A phenylalanine sits on a helix of the IS1 family transposase from Bacteroidota, with a valine beside it, a lysine one turn before and a glutamate one turn after. This partly greasy, partly charged surface is where a series of nanobody designs is modelled to bind.

The target sequence: MKSVDSVKNCSLCNGKVVKYGFSKAKKQRFKCKNCSKTQVQNYQYSAYLKETNAKIIVFVKEGLGIRSISRILKISTNTLLKRIIKISNCIVEPELENQKTYEVDELCTFVNQKNKRIWVVYAFERESKKIVSFNVGSRSNLTLKPVIKRLLNVNPLAIFTDKLKNYRSMITKKLHKTNRFGTNHIERFNLTLRTHIKRLNRKTICFSKSEVFLVAILRIYFWTTLPFFY

The starting nanobody: QVQLQESGGGLVQPGGSLRLSCAASGYTSDLYMDNWVRQAPGEGREWVSGIFNGDGSIYYADSVKGRFTIARDNVKNTLYLLMDSLKSDDTAVYYCARYGRYSDGGHLRSYWGQGTQVTVSS

A model of the two together, with the target as the first chain:
Amino acid sequence: MKSVDSVKNCSLCNGKVVKYGFSKAKKQRFKCKNCSKTQVQNYQYSAYLKETNAKIIVFVKEGLGIRSISRILKISTNTLLKRIIKISNCIVEPELENQKTYEVDELCTFVNQKNKRIWVVYAFERESKKIVSFNVGSRSNLTLKPVIKRLLNVNPLAIFTDKLKNYRSMITKKLHKTNRFGTNHIERFNLTLRTHIKRLNRKTICFSKSEVFLVAILRIYFWTTLPFFY
Amino acid sequence: QVQLQESGGGLVQPGGSLRLSCAASGYTSDLYMDNWVRQAPGEGREWVSGIFNGDGSIYYADSVKGRFTIARDNVKNTLYLLMDSLKSDDTAVYYCARYGRYSDGGHLRSYWGQGTQVTVSS
């Protein structure tokens, strides 16, 4: 029997946990500070879940389709989708820093292959090379505003976009840039993202009918980092 | 500091074979997964194959399963990709990439080589 420190990380999101009473079997329970999930410390079970969730995260970030991940990991698609939602709920959104430069763009995709377009609006921070905010919805100001408002709240140096009229109504002229090469980084990112989203939206996994599932995938994709998206 | 260098690419006819190598130098104890990733002209990056360092499990993308074999020589610190039955769709720059374990905050670290060109032309 080896001595094992209490597990300090959430089995779903790898966030920090704190002690949270005991189970009926008198085993120590933990509550995640990030997602509020409670778990009972079981050394073998906790380690197994952590490894499987890590593999799910990697394969989502590599843009594998749901059926491919299910086959590879030998778990049902229903179980995989449930785990993806749980993992996404444990992800901490990045903090935005003051005095940074951002690029904002949109990507159109489908939530049910036949009929419903959905737009992903996202913001790239140039110095850190990270996606720092996104929203999903219709092609409207309701989808754009939450992303833009979050950037404006941190005293940005500049916000680069394309020439879509909607941005002019949201971003003061002083901060707003639309020059030819202002969104180069996000445009290269779009190519890879579009390829990966296409695989995730294969017709046999049109569970993207739910915006909730698409948001969950994107939270994993953007915010469990692989530092080099290109 | 980890440095990765791919080699073994080249021009080959459809149906042919190639063996890619990725020599790693430097050391880190936090490596989690060794991978091959490719990027075709005008496309985003596509994961090809990987080995998880913990349990040694090996995985392949559907597009290459049955044709490609990943292998690792821990003594030489070298990752291989044996590619058989090559098709024109396999034309791409092939990168080796090593992913580290989570650091603070659950972020994955990654180390990438410069890539080696594979061209399959009839």
């Amino acid at each position: 029997m080896k001595s094992v420190d209490s597990v300090k990380n959430c089995s779903l999101c790898n966030g920090k946990v704190v002690k949270y009473g005991f189970s009926k079997a008198k085993k120590q329970r933990f509550k995640c500070k990030n997602c509020s999930k409670t778990q009972v410390q079981n050394y073998q079970y906790s380690a197994y879940l952590k490894e499987t969730n890590a593999k799910i995260i990697v394969f989502v970030k590599e843009g594998l389709g749901i059926r491919s991940i299910s086959r590879i990991l030998k778990i049902s698609t229903n179980t995989l989708l449930k785990r993806i939602i749980k993992i996404s709920n444990c992800i901490v959104e990045p903090e935005l820093e003051n005095q940074k430069t951002y690029e904002v763009d949109e990507l159109c995709t489908f939530v049910n292959q036949k009929n419903k377009r959905i737009w992903v609006v996202y913001a790239f921070e140039r110095e850190s090379k990270k996606i720092v905010s996104f929203n999903v919805g219709s092609r409207s100001n309701l989808t754009l505003k939450p992303v833009i408002k979050r950037l404006l709240n941190v005293n940005p140096l500049a916000i680069f976009t394309d020439k879509l009229k909607n941005y002019r109504s949201m971003i003061t002229k002083k901060l707003h840039k639309t020059n030819r090469f202002g969104t180069n980084h996000i445009e290269r990112f779009n190519l890879t993202l579009r390829t990966h989203i296409k695989r995730l939206n294969r017709k046999t996994i049109c569970f993207s009918k739910s915006e909730v599932f698409l948001v969950a995938i994107l939270r994993i994709y953007f915010w469990t980092t692989l530092p080099f998206f290109y | 500091q980890v440095q990765l260098q791919e080699s073994g690419g080249g021009l080959v006819q459809p149906g042919g074979s190639l063996r890619l190598s990725c020599a790693a130098s430097g050391y880190t104890s936090d490596l989690y997964m060794d991978n091959w990733v490719r990027q075709a002209p005008g496309e985003g990056r596509e994961w090809v194959s990987g080995i998880f360092n913990g349990d040694g499990s090996i995985y392949y993308a559907d597009s290459v399963k049955g044709r490609f074999t990943i292998a690792r020589d821990n003594v030489k610190n070298t990752l291989y990709l044996l590619m058989d039955s090559l098709k024109s769709d396999d034309t791409a720059v092939y990168y080796c990439a090593r992913y580290g374990r989570y650091s603070d905050g659950g972020h994955l670290r990654s180390y990438w080589g410069q890539g080696t060109q594979v061209t399959v032309s009839s």

All structures and binding effects here are model predictions, and experiments might show something different. Numbering is sequential along each chain and follows no antibody scheme.

At the start, the binder's M33, W47, F52 and Y59 gather around that phenylalanine, target F59. Binder D55, S57 and Y59 engage the lysine, target K55, while binder D62 forms a salt bridge with target R71. Each design is made from the parent, meaning the best sequence so far, and is compared with it.

Swapping Y to G at position 99, in CDR3, is predicted to weaken binding severely. In the parent, the tyrosine lies against target V58 and E62 and hydrogen-bonds to the glutamate. Glycine can do neither, and the design has no reliable pose. The ring and its hydroxyl probably anchor the base of the loop, and the parent keeps them.

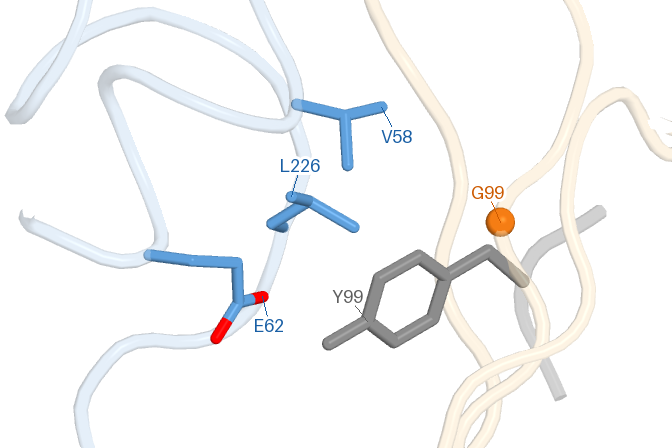
Y to G at position 99, with the old side chain in gray, the new residue in orange and target V58, E62 and L226 in blue. Only one of the repeated predictions is pictured each time, with dashes for its possible hydrogen bonds; some don't hold up in repeat predictions, and the text doesn't count them.

The next design combines F to M at position 52, in CDR2, with G to H at position 106, in CDR3, and predicted binding is greatly reduced. Binder F52 rests on target K55 and F59, whereas G106 has no steady partner. The variant cannot be placed with confidence. Losing the ring is a plausible cause, but the effects of the two swaps cannot be separated, and neither is kept.

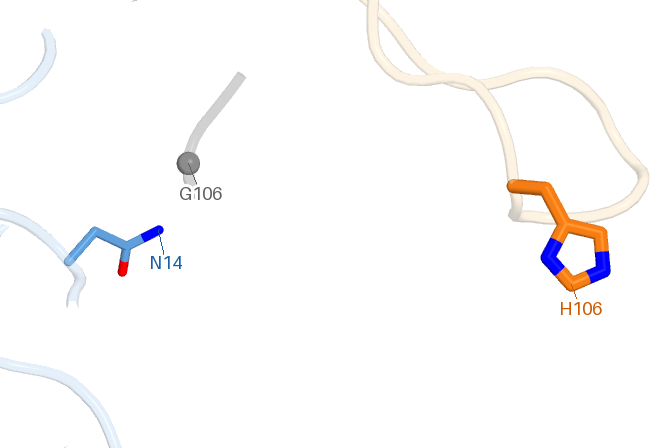
G to H at position 106 near target N14, with the variant laid onto the parent's pose.

With Y to T at position 102, in CDR3, the design is inferior by the score and is set aside. The tyrosine has no steady contact with the target in this parent, yet the threonine version lacks a dependable pose. The contacts do not explain the loss.

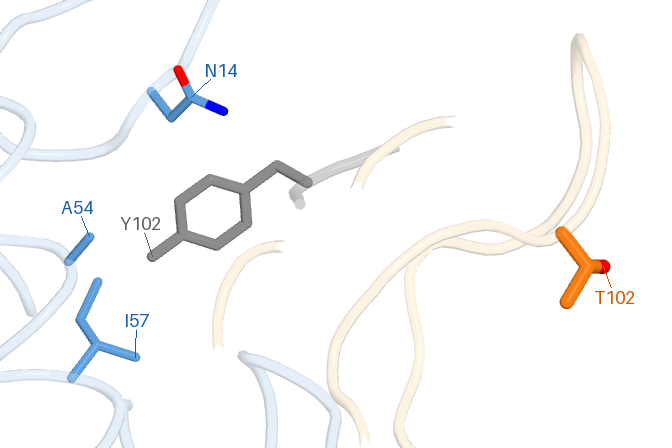
Y to T at position 102, superimposed on the parent's pose beside target N14, A54 and I57.

Further along CDR3, H to Y at position 107 leaves predicted binding essentially unchanged. The histidine only grazes target T225. The tyrosine lies against target K130 and F189 and hydrogen-bonds to the backbone of I131, while binder R101 picks up target P227. These new contacts bring no net advantage, so histidine stays.

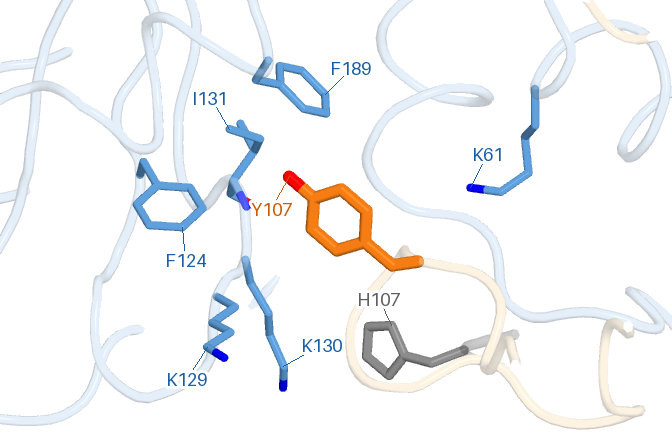
H to Y at position 107 near target K130, I131 and F189, with the parent laid onto the new pose.

G to I at position 106 is expected to enhance affinity. Where glycine has no lasting contact, isoleucine settles against target C13 and C90, and the pose shifts. Binder Y32 and H107 gain hydrogen bonds to the backbones of target K55 and W223, respectively, and H107 also meets target T224, while binder E46 leaves target R199. A branched hydrocarbon suits the fairly nonpolar cysteine side chains and probably gives the loop an extra foothold. This design becomes the parent.

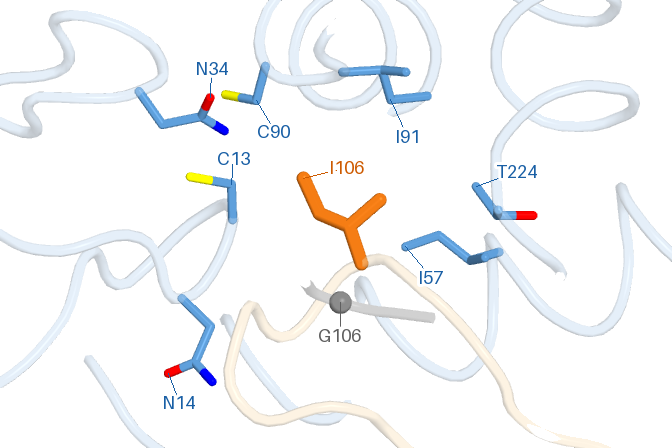
G to I at position 106, among target C13, I57, C90 and I91.

L to T at position 108, also in CDR3, is predicted to be tolerated, with no clear gain. The leucine touches target V58, and its backbone hydrogen-bonds to those of target T224 and L226. Threonine preserves this pairing and adds a bond to the T224 backbone. That may offset the lost V58 contact and losses elsewhere, including the recently gained hydrogen bonds of binder Y32 and H107. Leucine is retained.

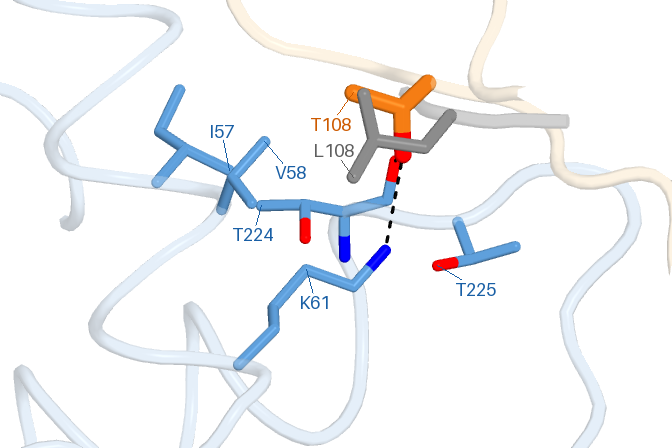
L to T at position 108, beside target V58, K61, T224 and T225.

Together, F to R at position 52 and Y to H at position 59 are predicted to be highly damaging. In the parent, both CDR2 rings press on target F59, and the tyrosine also touches target I72 and hydrogen-bonds to K55. No trustworthy pose emerges for the variant. Arginine would bring positive charge near that lysine, and histidine offers less nonpolar surface, so either swap could be responsible. Both are dropped.

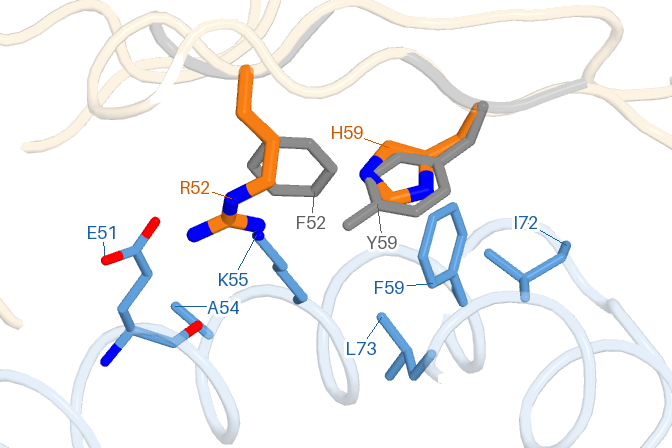
F to R at position 52 and Y to H at position 59, overlaid on the parent's pose near target K55, F59 and I72.

Predicted binding is improved by R to L at position 101, in CDR3. Arginine touches target A54, while leucine reaches both A54 and K50. Binder I106 also gains target I87 and binder L108 gains target I57, though H107 gives up its bond to target W223. An uncharged, greasy side chain probably sits more comfortably than arginine beside an alanine and a positive lysine. The swap is carried forward.

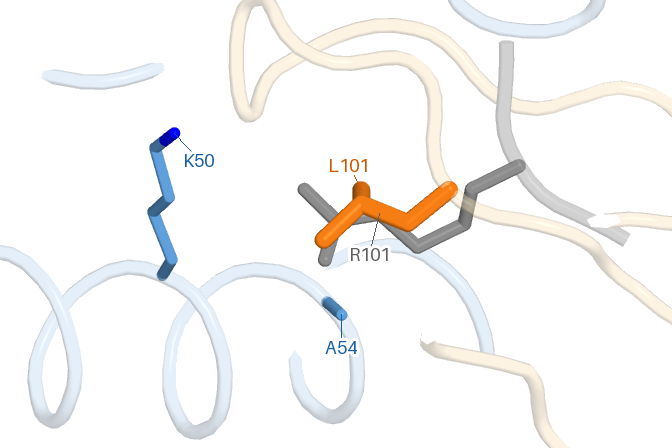
R to L at position 101, next to target K50 and A54.

A design with L to F at position 101 and S to R at position 103 is superior by the score. The phenylalanine leaves target K50 and spreads across A54, I57 and V58, a hydrophobic patch well suited to a flat ring. The arginine keeps serine's backbone hydrogen bond to target K50 and adds a bond to N14. Elsewhere, binder L31 meets target K50 and E51, and binder F52 reaches target A54. Either swap could account for the gain, and both pass into the new parent.

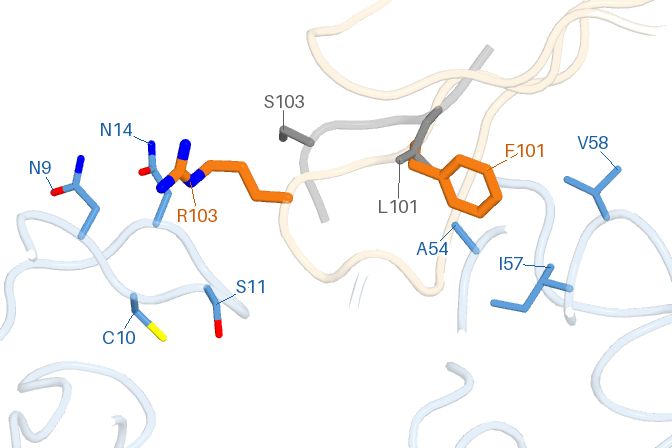
L to F at position 101 and S to R at position 103, with target N14, A54, I57 and V58.

F to Y at position 101 is expected to reduce affinity sharply. The tyrosine still touches target A54 and now hydrogen-bonds to its backbone, but loses I57 and V58. Binder L31 also slips off target K50 and E51, and binder W47 off target I72. Accommodating the hydroxyl seems to pull the ring away from its nonpolar seat, at a cost the new bond cannot repay. Phenylalanine stays.

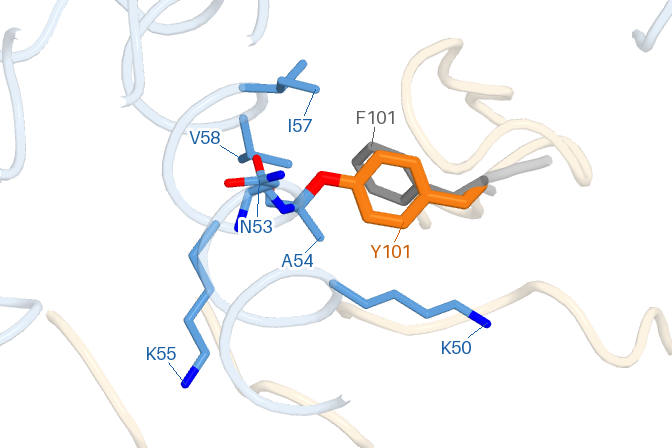
F to Y at position 101, alongside target A54, I57 and V58.

Changing L to N at position 108 is predicted to weaken binding. In this parent, leucine lies against target K61, T224 and T225 and pairs its backbone with T224 and L226. Asparagine merely brushes T225 and L226, and binder I106 loses target C90. Since threonine is tolerated in an earlier parent, polarity alone is an unlikely explanation, and the lost backbone pairing fits better. The parent stands.

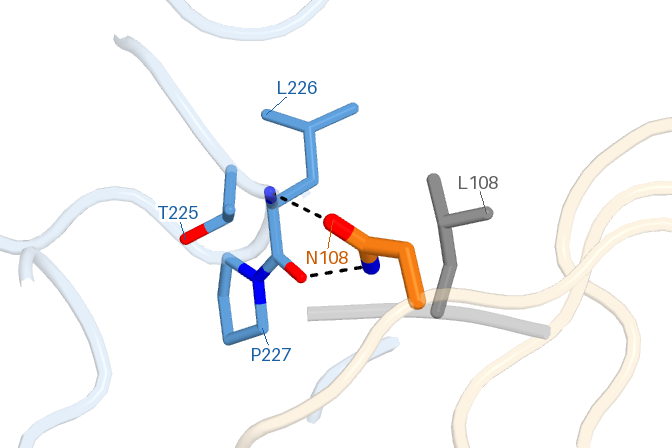
L to N at position 108 near target T225, L226 and P227, with the parent superimposed on the new pose.

With G to I at position 105, in CDR3, predicted binding is heavily reduced. Glycine only skims target K50, N53, A54 and I57. Isoleucine presses on target L12, C13, K50, N53 and I57 and pairs its backbone with C13. However, binder F101 loses target I57, and binder L31 loses target K50 and E51. The added bulk may displace contacts worth more than those it makes, and the swap is not kept.

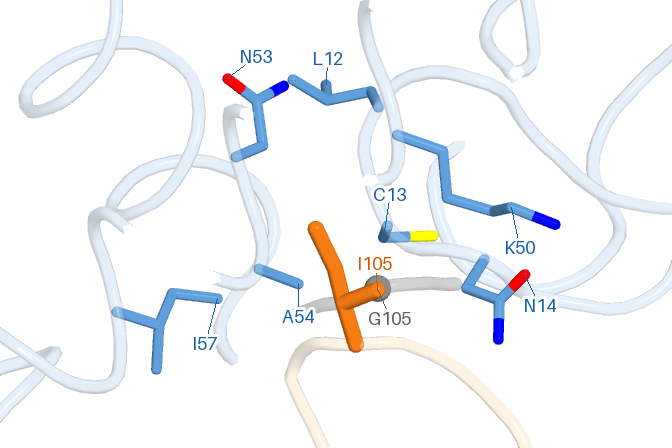
G to I at position 105, among target L12, C13, K50, N53 and I57.

Next door, D to G at position 104 gives a design that is inferior by the score. The aspartate's backbone hydrogen-bonds to that of target S11, whereas glycine has only a glancing contact with K50. Binder R103 loses its bond to target K50, and H107 lets go of target V92. Glycine could in principle make the same backbone bond, so its flexibility may be loosening the loop. Aspartate remains.

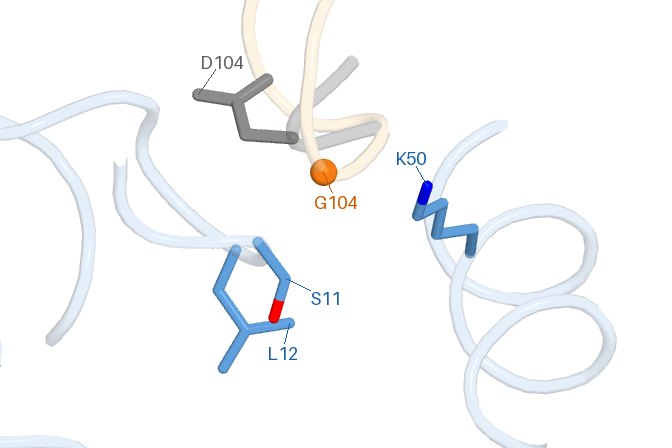
D to G at position 104 near target S11, L12 and K50, with the parent overlaid on the new pose.

N to F at position 35, in CDR1, makes little difference to predicted binding. Asparagine hardly reaches target V58, while the ring rests on V58 and E62. Salt bridges appear from binder R45 to target E62 and from binder D104 to target K37, although W47 loses target I72. The contacts do not show why this fuller interface fares no better, and the parent is retained.

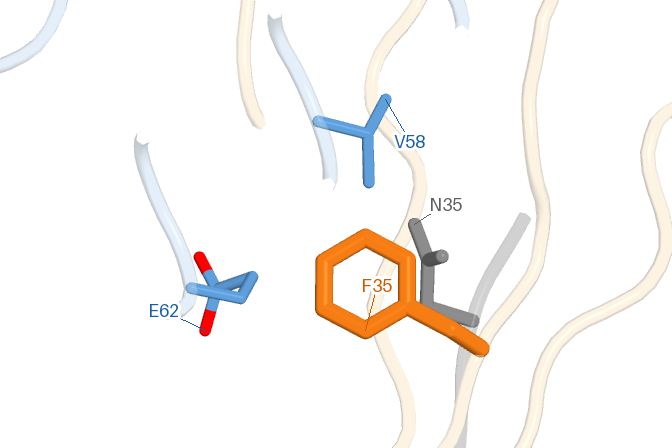
N to F at position 35, facing target V58 and E62.

Also in CDR1, L to W at position 31 is predicted to be very damaging. Leucine lies along target K50 and E51, but tryptophan finds no steady contact. Binder F52 trades target E51 and A54 for F59, and new contacts from binder Y32 and I106 do not rescue the design. The indole is probably too bulky for the place leucine occupies, and the swap is discarded.

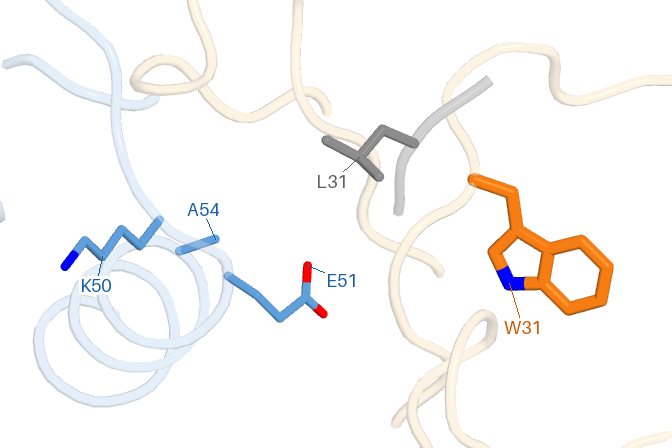
L to W at position 31, near target K50, E51 and A54.

Pairing D to G at position 55, in CDR2, with F to I at position 101 is expected to reduce affinity. Target K55 loses both its salt bridge with the aspartate and its hydrogen bond from binder S57. Isoleucine touches target A54 without the ring's reach to I57 and V58. Either loss could matter, and neither swap is carried forward.

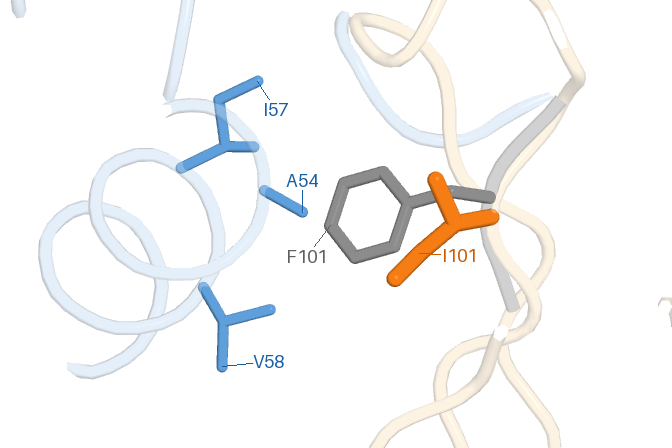
F to I at position 101, with target A54, I57 and V58.

Y to L at position 59 leaves the design far inferior by the score. The tyrosine lies against target K55, F59, I72 and L73 and hydrogen-bonds to the lysine, while the leucine version has no convincing pose. Hydrophobicity alone appears insufficient here, where a broad ring with a polar tip can serve both kinds of partner. The parent keeps its tyrosine.

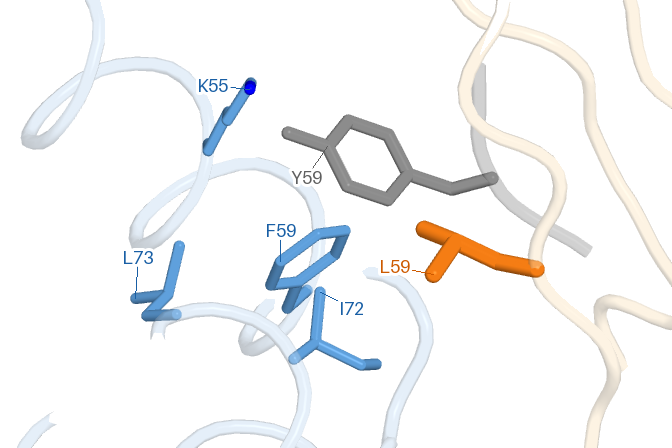
Y to L at position 59, placed on the parent's pose beside target K55, F59, I72 and L73.

The best design overall carries R to F at position 101, S to R at position 103 and G to I at position 106. Its predicted binding is greatly improved over the start, and its interface is modelled with confidence.

Its sequence: QVQLQESGGGLVQPGGSLRLSCAASGYTSDLYMDNWVRQAPGEGREWVSGIFNGDGSIYYADSVKGRFTIARDNVKNTLYLLMDSLKSDDTAVYYCARYGFYRDGIHLRSYWGQGTQVTVSS

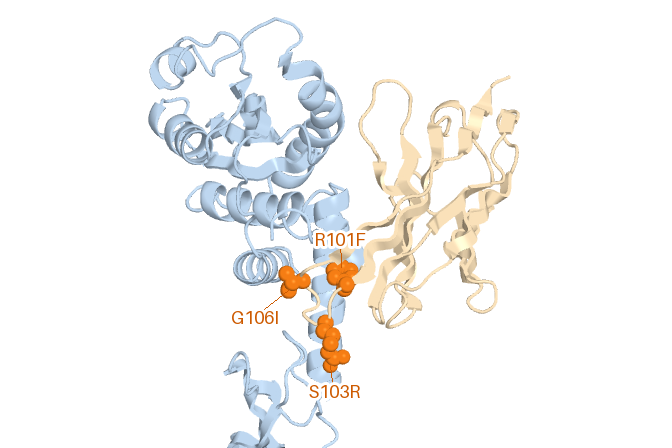
The whole final complex, with the target in pale blue, the binder in pale orange and the side chains that differ from the start as orange spheres.

The predictions favor a binder that covers the target helix from K50 to E62 with aromatic and other nonpolar side chains. On the binder, that means tyrosine at 59 and 99, where each combines packing with a hydrogen bond to target K55 or E62, and phenylalanine at 101 over target A54, I57 and V58. A moderately sized leucine suits position 31. Binder M33, W47 and F52 complete the cover, while D55 and S57 hold target K55, although no design tests these individually.

Along the rest of CDR3, the predictions favor isoleucine at 106, against target I57, I87 and C90, and a residue at 108, leucine or threonine, that preserves backbone pairing with target T224 and L226. Arginine at 103 fits near target N14, though its own contribution is unresolved, and binder Y102 and D104 are worth keeping. The swaps to avoid are those that strip the rings from 59 or 99, put a positive charge or a hydroxyl at 101, or add bulk at 31 or 105. Extra contacts alone are a poor guide, especially when they displace the packing already on that helix.